The target is a glycoside hydrolase family 3 N-terminal domain-containing protein from the Rickettsiales endosymbiont of Peranema trichophorum, possibly just one domain of it: MIMVGFQGTSTDDQDVKKLLDDIKNGYVSGVILYKYNIESEQQVMKLTQAFKAAAAEAKVPIFIGIDQ

The starting design, a 92-residue minibinder, is the first baseline: HPSLKKIIAIVLEDFVETFLEALEKDKNIDELIEMFLDVVQAFAPALAKEHGDPELYEKFKEVFKKAADEGDKKALKELPKLIKKLIKKLKE

Predicted complex (target, then binder):
């Protein structure tokens, strides 16, 4: 399994929208957050919630990691 | 940075929860091992540096090696316990 990186910080960002679609289609089951994806606690909570909701549509778990 | 510690804790708590659910449902163990090692290795250097706990960091490395070399489901069950201990330290 491959942990996928992405650009952006918000569900309004195009790369995030594309990632959410890939998760909903079951193409992605692991995501890594890099420093450039992180702005605040609330922002990360919103992102992870969106990723989990997309994974629920695909009926697969989504693993979310963070890279230092 | 305190906010970075809290963000790491949020992500680790979710990861541990997801990992335990996958392990319980007997998902592909080899895939779970590789993903778990990738994620935890990304956390381990920063956490060891920030908290100054080299013994905990070495325990992670030993369990990673055992899990990777043997692919044993028992070894994987040890990693979530170590991560929860690390999360507690982050919240202190």
């Amino acid at each position: 399994m491959i942990m996928v990186g992405f650009q952006g910080t918000s569900t309004d960002d195009q790369d995030v929208k594309k990632l959410l679609d890939d998760i909903k289609n079951g193409y992605v089951s692991g995501v890594i957050l890099y420093k450039y994806n992180i702005e605040s606690e609330q922002q990360v909570m919103k992102l992870t919630q969106a990723f989990k909701a997309a994974a629920a549509e695909a009926k697969v778990p989504i693993f979310i990691g963070i890279d230092q | 940075h305190p906010s970075l510690k809290k963000i790491i804790a949020i992500v680790l708590e979710d990861f541990v929860e997801t990992f335990l659910e996958a392990l319980e449902k007997d998902k592909n163990i080899d895939e779970l091992i590789e993903m778990f090692l990738d994620v935890v290795q990304a956390f381990a250097p920063a956490l060891a540096k920030e908290h100054g706990d080299p013994e905990l960091y070495e325990k992670f490395k030993e369990v990673f090696k055992k899990a990777a070399d043997e692919g044993d489901k028992k070894a994987l069950k040890e990693l979530p316990k170590l991560i929860k201990k690390l999360i507690k330290k982050l919240k202190e």

The site joins a target helix bearing E41, V44, M45 and K52 to a nonpolar strand running from F63 to I66, with I38 in a nearby loop. The binder's first helix lies against both helix and strand, while its second covers the strand and reaches target M1 and M3. All structures and binding effects here are computed estimates, presumably reasonable but not measured.

With I7->M, the predicted affinity of the binder for the target falls. The isoleucine, in the first helix, nestles among target I38, S40, E41 and V44, whereas the methionine design has no reliable placement. A longer, more flexible chain may fit this niche poorly.

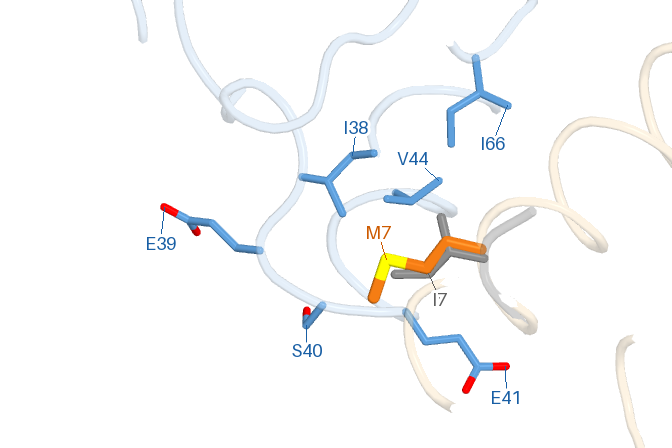
I7->M beside target I38, S40, E41 and V44, with the old side chain gray, the new one orange and target residues blue. These views use one predicted model apiece and draw its polar contacts as dashes; the text goes by what most predictions agree on, which may be fewer bonds.

With L4->W/I7->V, the binder is predicted to bind about as tightly, and the baseline stays. In the first helix, L4 only grazes target Q68, while tryptophan reaches target K35, I38 and I66. Valine keeps target I38 and V44 but gives up S40 and E41. Gain and loss may cancel, or both may be small.

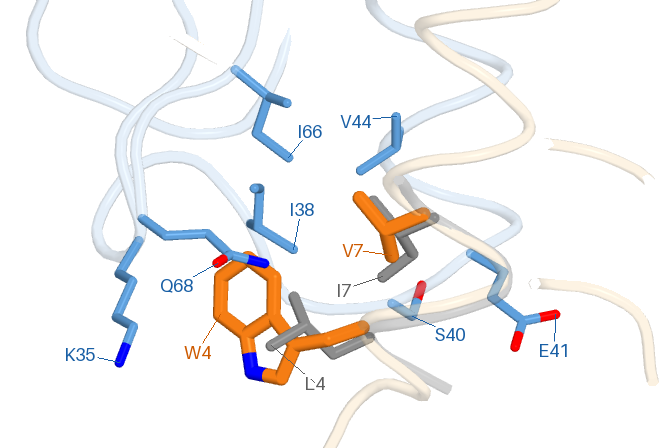
L4->W/I7->V with target K35, I38, V44 and I66.

The F15->L/F43->L design roughly matches the baseline in predicted binding and is set aside. L15, in the first helix, still meets target F63; L43, in the second, keeps target I66 but loses G65. Aromatic rings seem dispensable here when nonpolar contact remains.

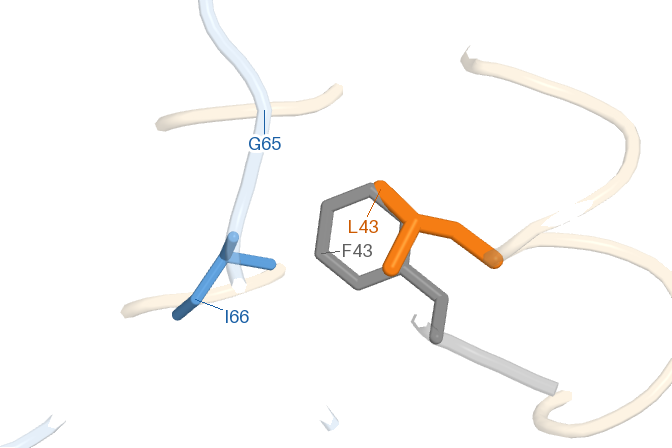
F43->L with target G65 and I66.

In the F43->Y variant, modelled binding is about as strong as in the baseline, which stands. Phenylalanine rests on target G65 and I66, while the more polar tyrosine only brushes I66, suggesting that close packing here contributes little.

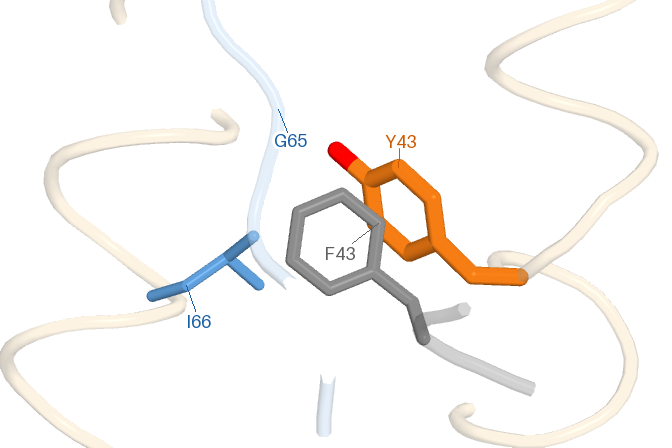
F43->Y beside target G65 and I66.

With F15->N, the predicted affinity rises, and this design becomes the baseline. Asparagine preserves the contact with target F63 and adds a hydrogen bond to the backbone of target I64. An exposed strand backbone offers polar partners that an amide can satisfy and phenylalanine or leucine cannot, which plausibly explains the gain. Elsewhere, binder E17 forms a salt bridge with target K52, and some packing contacts shift.

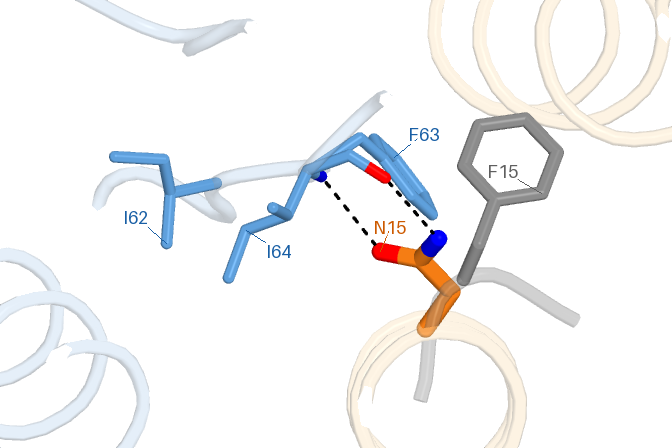
F15->N with target I62, F63 and I64.

With E21->Q/F36->N, the binder is expected to bind far less tightly, and its position becomes uncertain. In the baseline, E21 in the first helix pairs with target K52, and F36 in the second leans on target F63. Losing the charge, the ring or both could be responsible.

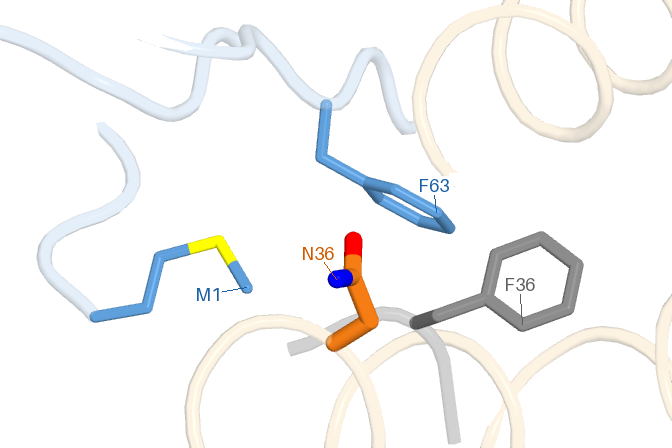
F36->N near target M1 and F63.

The I10->V design underperforms the baseline in predicted binding. Both side chains reach from the first helix to target E41 and M45, so the contacts do not explain the drop. Isoleucine's extra carbon may cover the target helix more fully.

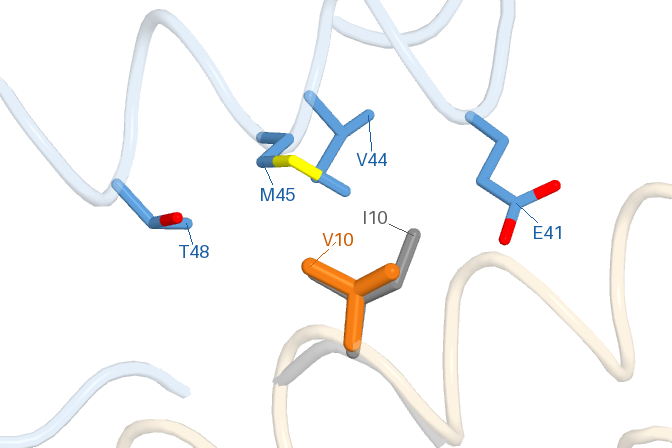
I10->V against target E41, V44, M45 and T48.

In the I8->V variant, computed binding is about as strong as in the baseline, which is kept. Either residue at this first-helix position touches target I66, so the smaller chain apparently suffices.

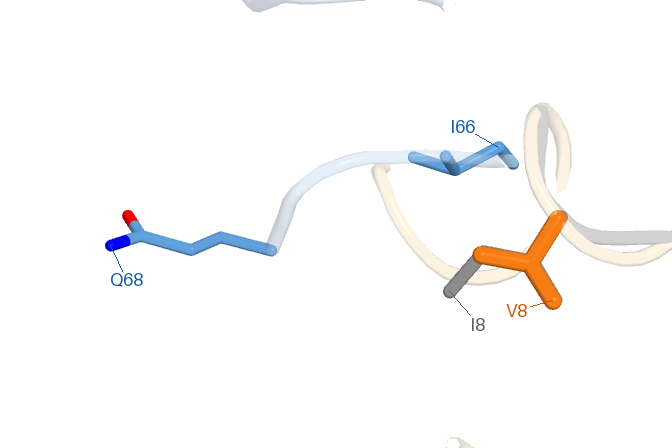
I8->V with target I66 and Q68.

With I7->M/L32->Q, the predicted affinity falls, and no dependable complex emerges. Baseline I7 sits against target I38, E41 and V44, and L32, in the second helix, against target P61 and F63. Methionine is already unfavorable alone in the starting design, so the polar glutamine cannot be assigned a cost of its own.

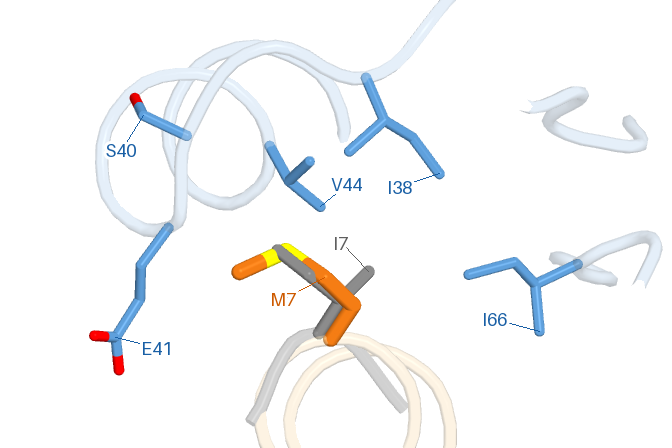
I7->M among target I38, E41 and V44.

With I7->F, the binder is predicted to bind much less tightly. Isoleucine's fit against target I38, E41 and V44 gives way to an unresolved arrangement. The rigid ring is probably too bulky for this space, hydrophobic though it is.

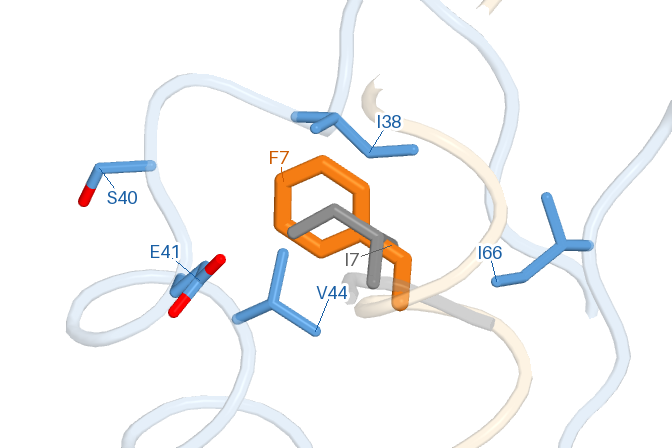
I7->F beside target I38, E41 and V44.

The I7->S/D38->G design falls far short of the baseline in modelled binding and cannot be placed with confidence. Serine removes the nonpolar bulk facing target I38 and V44. Binder D38 hardly reaches target M1, but glycine there could loosen the second helix. The two effects cannot be separated.

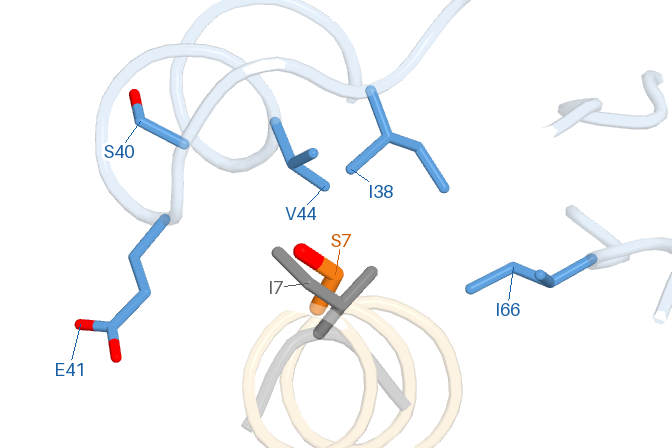
I7->S with target I38, E41 and V44.

In the P2->R variant, predicted binding is about as strong as before, leaving the baseline unchanged. The proline, in the binder's opening loop, touches target E39 and S40, while arginine finds no lasting partner. These peripheral contacts seem expendable.

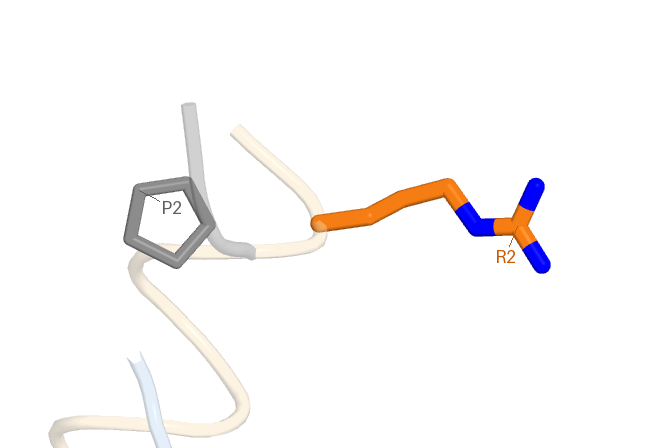
P2->R, with the old binder laid onto the new pose and no target residue close enough to draw.

With P80->V, the predicted affinity rises sharply, and the replacement joins F15->N in the baseline. Neither residue, in the binder's fourth helix, makes steady contact with the target, so direct contacts do not explain the gain. Proline disrupts helical hydrogen bonding, and removing it may steady the fold. At the interface, binder A22 now meets target P61, and binder V39 meets target M3 and F63.

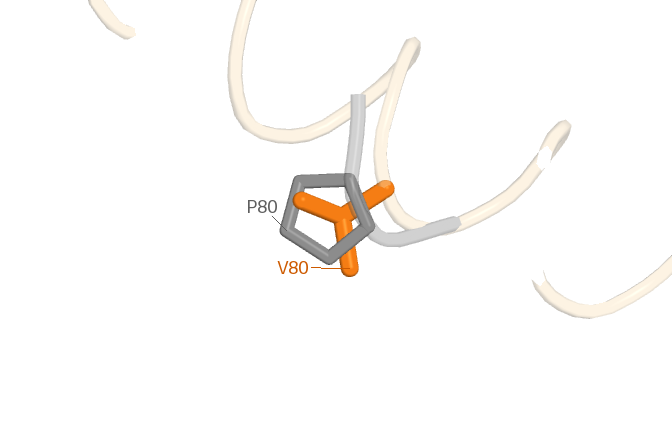
P80->V, with no target residue near enough to be drawn.

With F19->W/F43->L, the binder is expected to bind less tightly. F19, in the first helix, lies against target F63, which the larger tryptophan only skims, while L43 retains target G65 and I66. Binder A22 also loses target P61. The earlier tolerance of L43 points toward tryptophan as the cause, though neither replacement is tested alone.

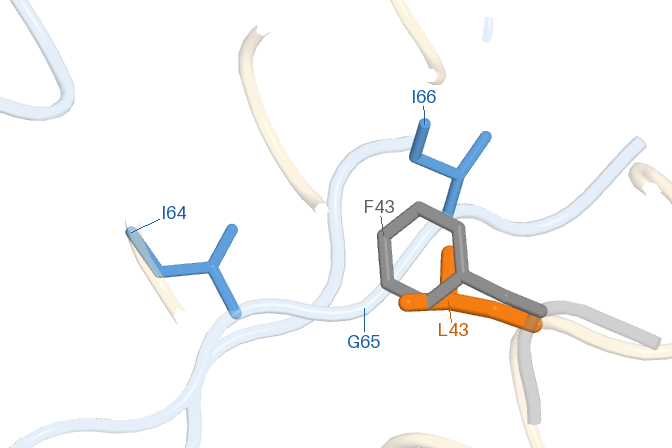
F43->L against target I64, G65 and I66.

The I8->Y design trails the baseline in predicted binding. Tyrosine presses on target I66, which isoleucine now only grazes, but binder L4 loses target Q68. Since valine is tolerated here, the large ring may be disturbing its neighbors.

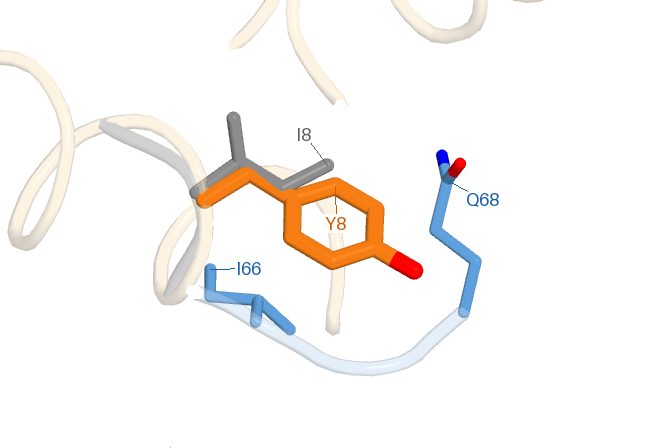
I8->Y beside target I66 and Q68.

In the I10->F/N15->D variant, modelled binding is far weaker than in the baseline, with no trustworthy pose. Phenylalanine may crowd target E41 and M45, where I10 fits. Aspartate lacks the donor group that N15 may use to bond to the backbone of target I64, and it brings a charge beside target F63. Either could account for the loss.

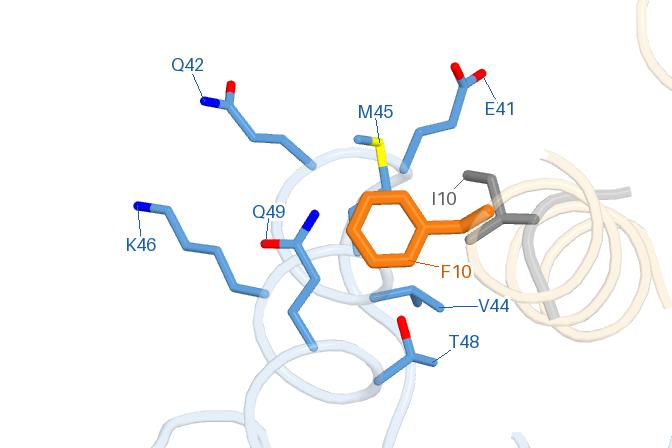
I10->F near target E41, V44 and M45, with the variant laid onto the earlier design's pose.

With A42->G/A46->L, the predicted affinity rises, and both replacements enter the baseline. In the second helix, A42 scarcely touches target M3 and I66, and glycine makes no steady contact. A46 only brushes target I66, whereas leucine settles on both I66 and Q68. Its longer nonpolar reach is a plausible explanation, but the gain belongs to the pair.

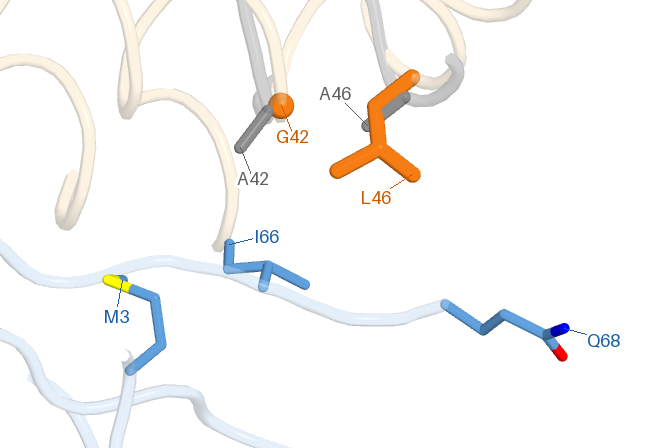
A42->G/A46->L with target M3, I66 and Q68.

With I7->V, the binder is predicted to bind about as tightly, so the baseline keeps isoleucine. Valine loses target E41 but holds I38 and V44, suggesting that a compact, branched chain against these nonpolar residues is what matters.

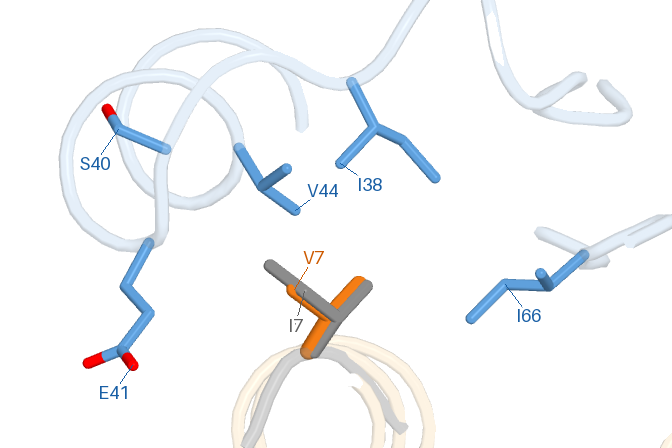
I7->V among target I38, E41 and V44.

The best design overall carries F15->N/A42->G/A46->L/P80->V, has a confidently modelled interface, and is predicted to bind far better than the start: HPSLKKIIAIVLEDNVETFLEALEKDKNIDELIEMFLDVVQGFAPLLAKEHGDPELYEKFKEVFKKAADEGDKKALKELVKLIKKLIKKLKE

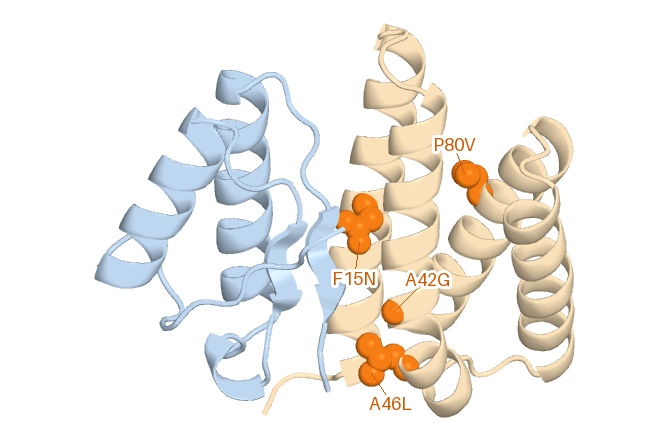
The final complex, with the target pale blue, the binder pale orange and side chains that differ from the start as orange spheres.

Against this target, the predictions favor closely sized aliphatic side chains on the binder's first helix: isoleucine or valine at position 7, facing target I38 and V44, and isoleucine at 10, facing target E41 and M45. At binder position 15 they favor asparagine, which bonds to the backbone of target I64. In the best model, binder D14, E17 and E21 pair with target K52, while binder F19, L32, M35, F36 and V39 surround target F63, although their individual contributions are untested. Leucine at binder position 46, together with glycine at 42, extends the interface over target I66 and Q68, and valine is strongly preferred to proline at 80, away from the site.

Binder positions 2 and 43 tolerate the replacements tried, and 8 accepts valine. The predictions argue against methionine or phenylalanine at 7, valine at 10 and tyrosine at 8. On the less certain evidence of paired replacements, they also discourage serine at 7, added bulk at 10 or 19, a negative charge at 15, and polar side chains in place of the nonpolar cover that the second helix gives target F63.